# Designing a nanobody against heat shock regulatory protein F33.4

The target is heat shock regulatory protein F33.4 from Betaproteobacteria.

Target sequence: MHVLDARARARLQNEDLQSALAGLDPRSRRIVEARWLIHEKPATLHDLGEEFGVSAERIRQVEVKAIQRMRASLMPLAATS

Starting nanobody, numbered sequentially: QVQLVESGGGLVQPGGSLRLSCAASGFTSSDTQINWYRQVPGQGLEWVTSIFPFGGARYADSVKGRFTVSRDNPKSTVSLQMNSLKPEDTGVYYCMARSLYSDDEHHWGQGTQVTVSS

Folding the sequences together gives this model.
């Protein structure tokens, strides 16, 4: 009996992440992608503030809300009765 | 103070498995991205995998399909299951924590040695 391929397990985890990202509005998605999904030299809050024409603190606030939405999207099946 | 402690390294034969752990303290574990890096002899520091505070993970192509990262929220630990190990995986493995809500400070563990050899 063969166990599931570890590549298949990794791919399934990635697909859940992509689905959660797709549920975000474009600005929120860009912020999460640029700050958390890039392992080399993630964008700073100031870089994205310049990109979107808002303050770095506004980017941070958007980021916090985006992460909360992603967490809710990735955890709803764990909340079974 | 943020602290990270790696464990689970050791000597293993090619094709074997190891499970590394990273215990984090000093900040809210649910708001922390945990990253695994390795220092391979003769090479620089190489990114291995990241597990995100919102769930999900990403892997370097060199370990995709062989390594699995997981998080145990009640224990504030992250595990790296390493299967089908190769001599090329030999190195010092570090976990690194990045908080969601803090500016760009990264917190590193001291590392754990993994040796894959006959």
């Amino acid at each position: 009996m063969h166990v599931l391929d570890a590549r298949a397990r990794a791919r399934l985890q990635n697909e859940d992440l992509q689905s959660a990202l797709a549920g975000l509005d474009p600005r929120s998605r860009r912020i999460v992608e640029a700050r958390w999904l890039i392992h080399e030299k993630p964008a700073t809050l100031h870089d994205l503030g310049e990109e979107f024409g808002v303050s770095a603190e506004r980017i941070r606030q958007v980021e916090v809300k985006a992460i909360q939405r992603m967490r809710a999207s990735l955890m709803p099946l764990a909340a079974t009765s | 103070q943020v602290q990270l402690v790696e464990s689970g390294g050791g000597l293993v034969q090619p094709g074997g498995s190891l499970r590394l752990s990273c215990a984090a303290s000093g900040f809210t574990s649910s708001d922390t991205q945990i990253n695994w890096y390795r220092q391979v002899p003769g090479q620089g520091l190489e990114w291995v995998t990241s597990i995100f505070p919102f769930g999900g993970a990403r892997y370097a192509d060199s370990v995709k399909g062989r390594f699995t990262v997981s998080r145990d929220n009640p224990k504030s630990t992250v595990s790296l299951q390493m299967n089908s190990l190769k001599p090329e995986d030999t190195g010092v493995y570090y976990c690194m924590a990045r908080s969601l809500y803090s500016d760009d400070e990264h917190h590193w563990g001291q590392g754990t040695q993994v040796t894959v050899s006959s």

All structures and binding outcomes here are computed, not measured.

## R98→L and L100→R

What happens when the nanobody's arginine and leucine trade places in CDR3?

Prediction: The swap is expected to reduce affinity. Originally, R98 hydrogen-bonds to the backbone of target R35 and touches target W36 and P42, while L100 rests against target W36, E63 and I67. The mutant cannot be placed reliably, so its contacts are unknown.

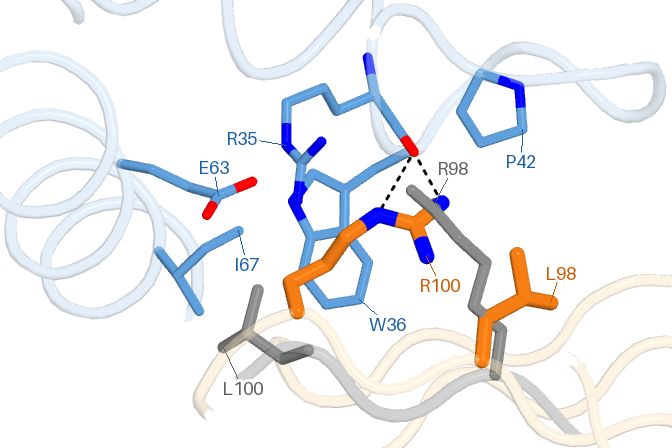
R98→L and L100→R near target R35, W36 and I67, with old side chains gray, new ones orange and target residues blue. Only one of the repeated predictions is pictured each time, with dashes for its possible hydrogen bonds; the description keeps to bonds found in a majority of the models.

## R98→H

How does histidine fare at position 98?

Prediction: Expected affinity is about unchanged, so R98 stays. Histidine keeps the contact with target W36 but loses those with R35 and P42, and binder F54 leaves target V32. Relief from the repulsion between the two arginines may offset the lost hydrogen bond.

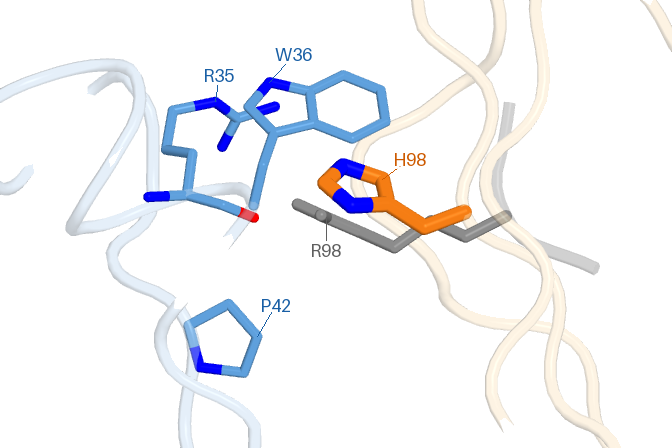
R98→H beside target R35, W36 and P42.

## R98→L

And leucine alone?

Prediction: This is expected to hurt, and no dependable pose emerges. Leucine, like histidine, removes the repulsion from target R35, so the difference may be that this site prefers a flat, polar group beside target W36.

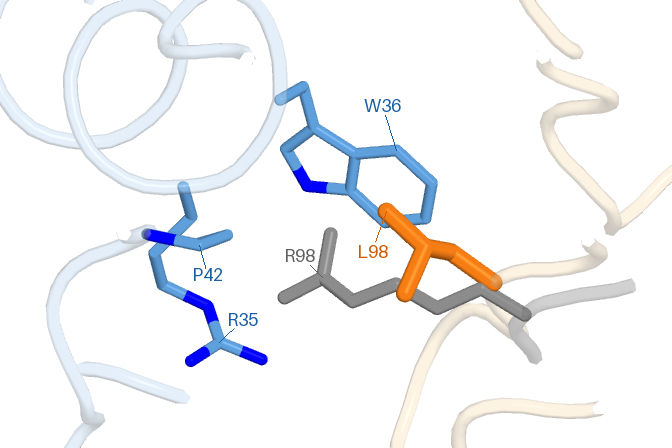
R98→L beside target R35, W36 and P42.

## P53→D

What does an aspartate do in CDR2?

Prediction: The predicted effect is strongly positive, making this the best design so far. Proline only grazes target R71, whereas aspartate forms a salt bridge with it, the likely source of the gain.

The pose also shifts. Binder A57 gains a backbone hydrogen bond to target Q13, binder R58 hydrogen-bonds to target H39, and binder F54 loses target V32 and I67.

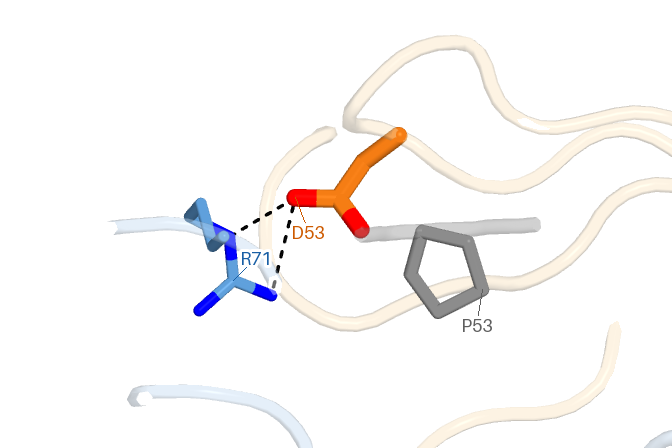
P53→D beside target R71.

## F52→Y and D104→N

With D53 in place, what about tyrosine in CDR2 and asparagine in CDR3?

Prediction: Predicted affinity decreases sharply, and the pose is uncertain. Tyrosine brings a hydroxyl to the hydrophobic patch F52 covers, target L17, W36 and L37. Asparagine removes the charge behind D104's salt bridge with target R35. Either could be responsible.

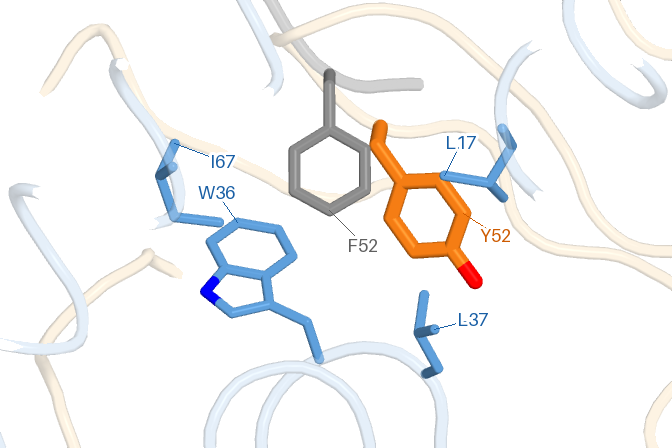
F52→Y near target L17, W36, L37 and I67.

## F54→I

Can isoleucine stand in for this CDR2 phenylalanine?

Prediction: It is expected to reduce affinity greatly. F54 lies against target L17, M70, R71 and L74, and the mutant has no trustworthy pose. A smaller, branched side chain probably cannot span that helical surface.

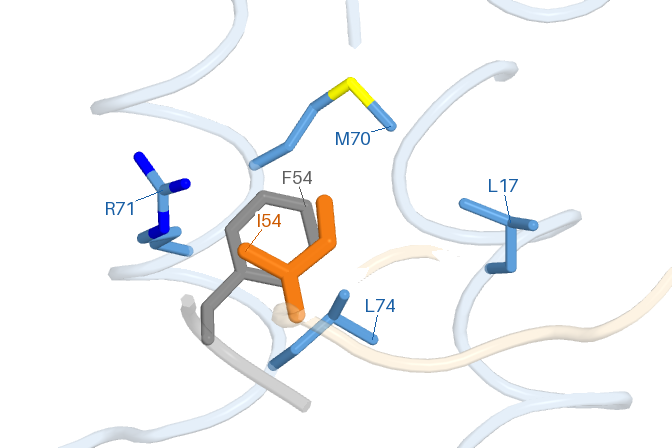
F54→I among target L17, M70, R71 and L74.

## D53→N

Does an amide serve at position 53?

Prediction: The predicted effect is negative. Asparagine makes no lasting target contact, so the salt bridge to target R71 goes, as does binder A57's bond to target Q13. New CDR3 contacts with target P42 and T44 apparently do not compensate. Since the two side chains are similar in shape, charge seems to be what matters.

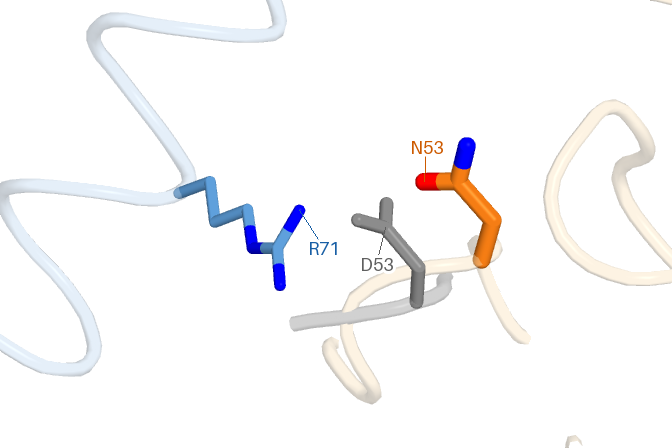
D53→N beside target R71.

## A57→S and L100→A

What follows from serine in CDR2 and alanine in CDR3?

Prediction: A large drop in affinity is expected, with no reliable placement. Alanine is probably too short to cover target W36, E63, V64 and I67 as L100 does. Serine might also disturb A57's fit against target Q13, and the two effects cannot be separated.

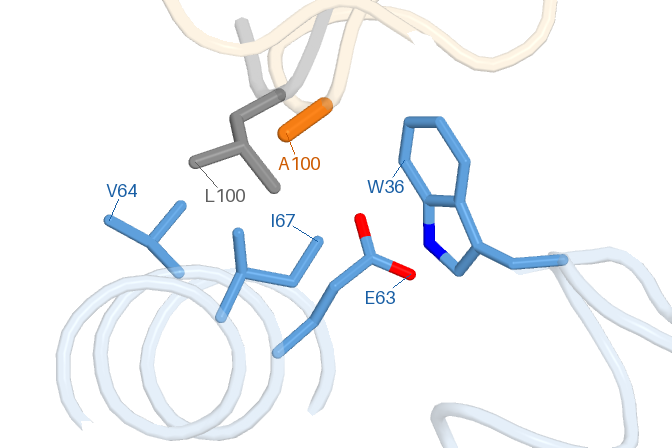
L100→A near target W36, E63, V64 and I67.

## D53→W and G55→I

How does CDR2 respond to two bulkier side chains?

Prediction: The pair is expected to hurt badly. Tryptophan touches target R71 but cannot form a salt bridge. Isoleucine reaches target L17, where glycine only brushed Q13. Binder F54 gains target I67, but both it and F52 lose L17, and A57's backbone bond breaks. The added bulk may displace better contacts.

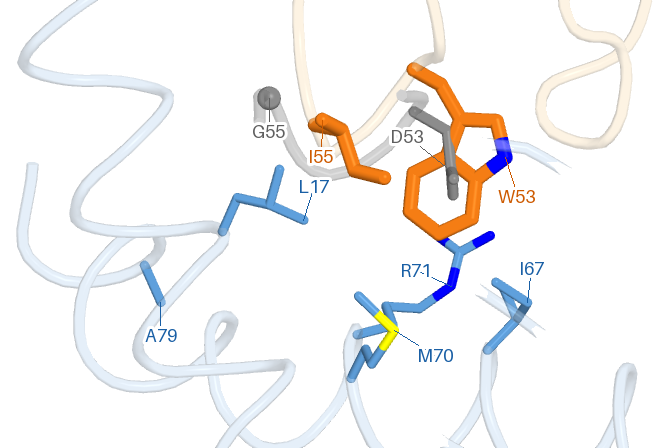
D53→W and G55→I near target L17, I67, M70 and R71.

## D53→S, R98→S and D104→N

What if three charged CDR residues become neutral?

Prediction: Predicted affinity decreases steeply, and the complex is unresolved. The replacements remove the acids that pair with target R71 and R35, along with R98's long reach to target R35 and W36. Each could contribute.

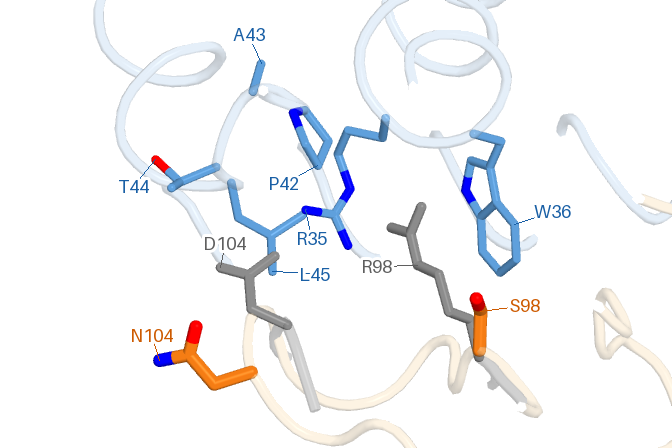
R98→S and D104→N near target R35, W36, T44 and L45.

## S30→R and D53→N

What does a CDR1 arginine do alongside asparagine at 53?

Prediction: The mutant is expected to reduce affinity. Neither serine nor arginine at 30 holds a steady target contact here, and N53 merely grazes target R71. The missing salt bridge probably suffices as an explanation, since D53→N alone also fares worse.

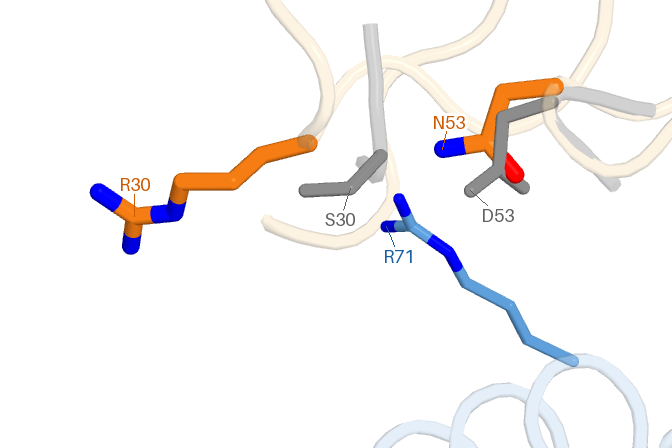
S30→R and D53→N with target R71.

## A57→L, R98→Y and L100→V

How do leucine in CDR2 and tyrosine and valine in CDR3 combine?

Prediction: The predicted effect is strongly negative. Leucine could crowd target Q13, tyrosine could lose R98's bond to target R35, and valine could fall short of target V64 and I67. Without a credible pose, these remain guesses.

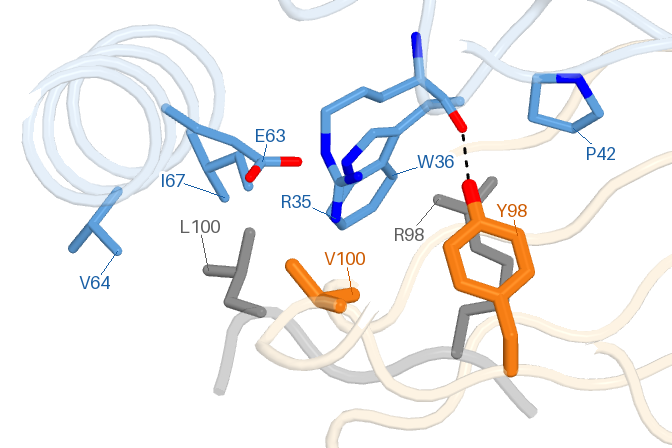
R98→Y and L100→V near target R35, W36, V64 and I67.

## G56→E, A57→D and D104→Y

What about adding two acids to CDR2 and replacing one in CDR3?

Prediction: This is expected to hurt considerably, and it leaves the pose undetermined. Small G56 and A57 sit near target Q13, with G56 also brushing L17, so larger, charged groups may fit poorly. Tyrosine also forfeits the salt bridge with target R35.

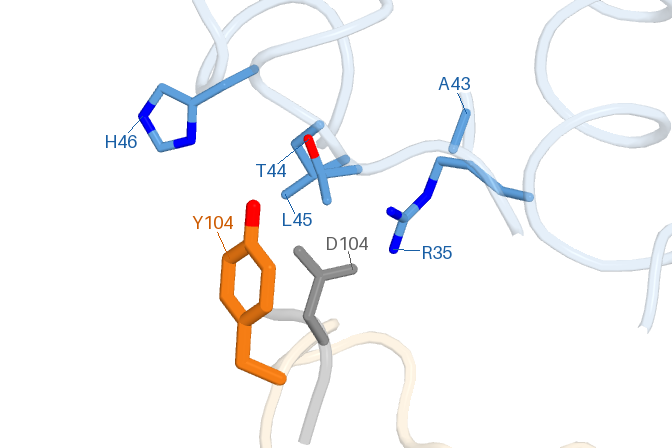
D104→Y, laid onto the earlier design's pose, near target R35, T44 and L45.

## F52→I

How does isoleucine do at position 52 in CDR2?

Prediction: Predicted affinity decreases. Isoleucine holds none of phenylalanine's contacts with target L17, W36 and L37. The pose shifts, binder F54 trades target L17 and L74 for W36 and I67, and A57's backbone bond is lost. The patch seems to need a broad hydrophobic face.

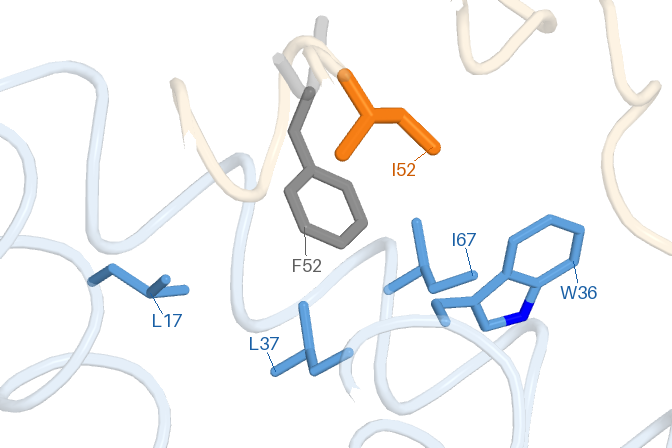
F52→I near target L17, W36, L37 and I67.

## D31→I, F52→W and D103→G

What comes of one replacement in each CDR?

Prediction: The trio is expected to enhance affinity, and all three enter the best design so far. Tryptophan keeps target L17 and W36 and exchanges L37 for I67. G103 gives up aspartate's contact with target L45 but hydrogen-bonds through its backbone to target R35, while binder D104 now touches L45 and bonds to its backbone.

D31 only grazed target R71, and I31 makes no steady contact. The larger ring and the new hydrogen bonds are both plausible contributors.

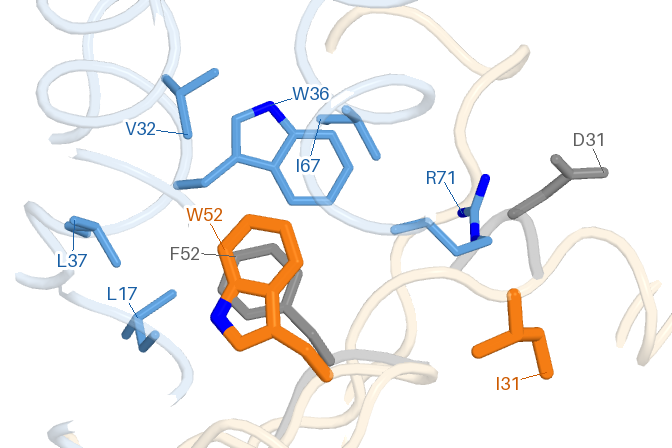
D31→I and F52→W near target L17, W36, I67 and R71.

## T32→I and Y59→L

Building on that design, what do isoleucine in CDR1 and leucine in CDR2 do?

Prediction: Predicted affinity increases greatly, and this becomes the best design so far. Threonine touches only target W36, while isoleucine also reaches I67 and R71, plausibly filling out the hydrophobic interface. Leucine keeps tyrosine's contact with target A10 but loses its hydrogen bond to Q13.

Elsewhere, binder S30 bonds to target R71, W52 moves from target I67 to M70, and F54 gains target A20, while two hydrogen bonds to target H39 disappear. Neither replacement is tested alone, so credit cannot be assigned.

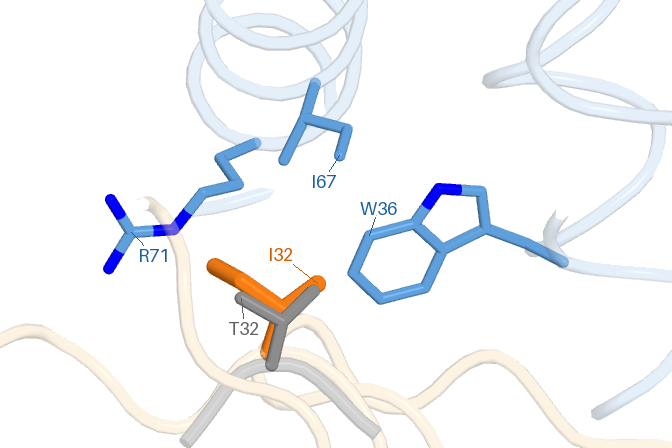
T32→I beside target W36, I67 and R71.

## L59→Q, S99→D and D104→I

What about glutamine in CDR2, with aspartate and isoleucine in CDR3?

Prediction: These are expected to reduce affinity substantially and are not kept. Glutamine only skims target A10 and Q13, and D99, like serine, just brushes target W36. Isoleucine loses D104's salt bridge to target R35 and its contacts with T44 and L45. Binder G103 and Y37 also lose hydrogen bonds, suggesting that this edge of the interface loosens.

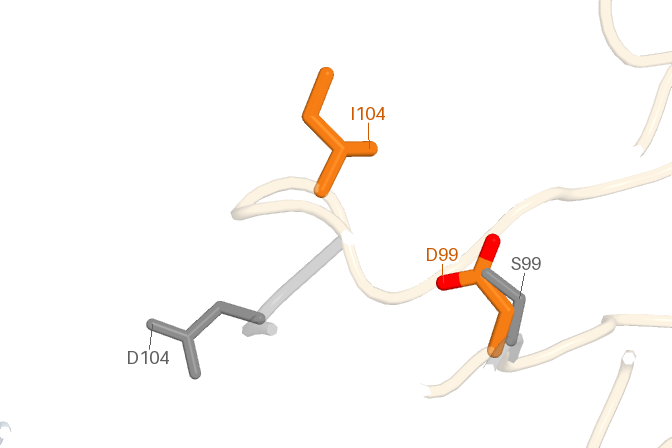
S99→D and D104→I, with the old binder laid onto the new pose and no target residue close enough to draw.

## What the target wants

The best design overall carries D31→I, T32→I, F52→W, P53→D, Y59→L and D103→G. Its interface is confidently modelled, and its predicted affinity is far above that of the start.

Final sequence: QVQLVESGGGLVQPGGSLRLSCAASGFTSSIIQINWYRQVPGQGLEWVTSIWDFGGARLADSVKGRFTVSRDNPKSTVSLQMNSLKPEDTGVYYCMARSLYSGDEHHWGQGTQVTVSS

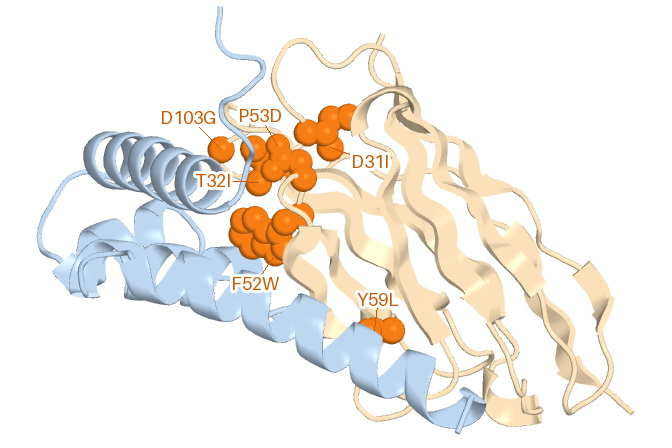
The final complex, with the target pale blue, the binder pale orange and changed side chains as orange spheres.

The predictions favor a hydrophobic center over target L17, W36, I67, M70 and L74. That means phenylalanine or tryptophan at binder position 52 and phenylalanine at 54, supported by I32 and L100.

Around it, they favor acids facing the target's arginines: D53 for R71 and, on evidence only from combined replacements, D104 for R35. Position 98 accepts arginine or histidine. Small residues at 55 to 57 appear to suit the approach to target Q13, though these too change only in combination.

The predictions argue against neutralizing either acid, putting isoleucine at 52 or 54, or placing leucine at 98. More tentatively, they disfavor shortening L100.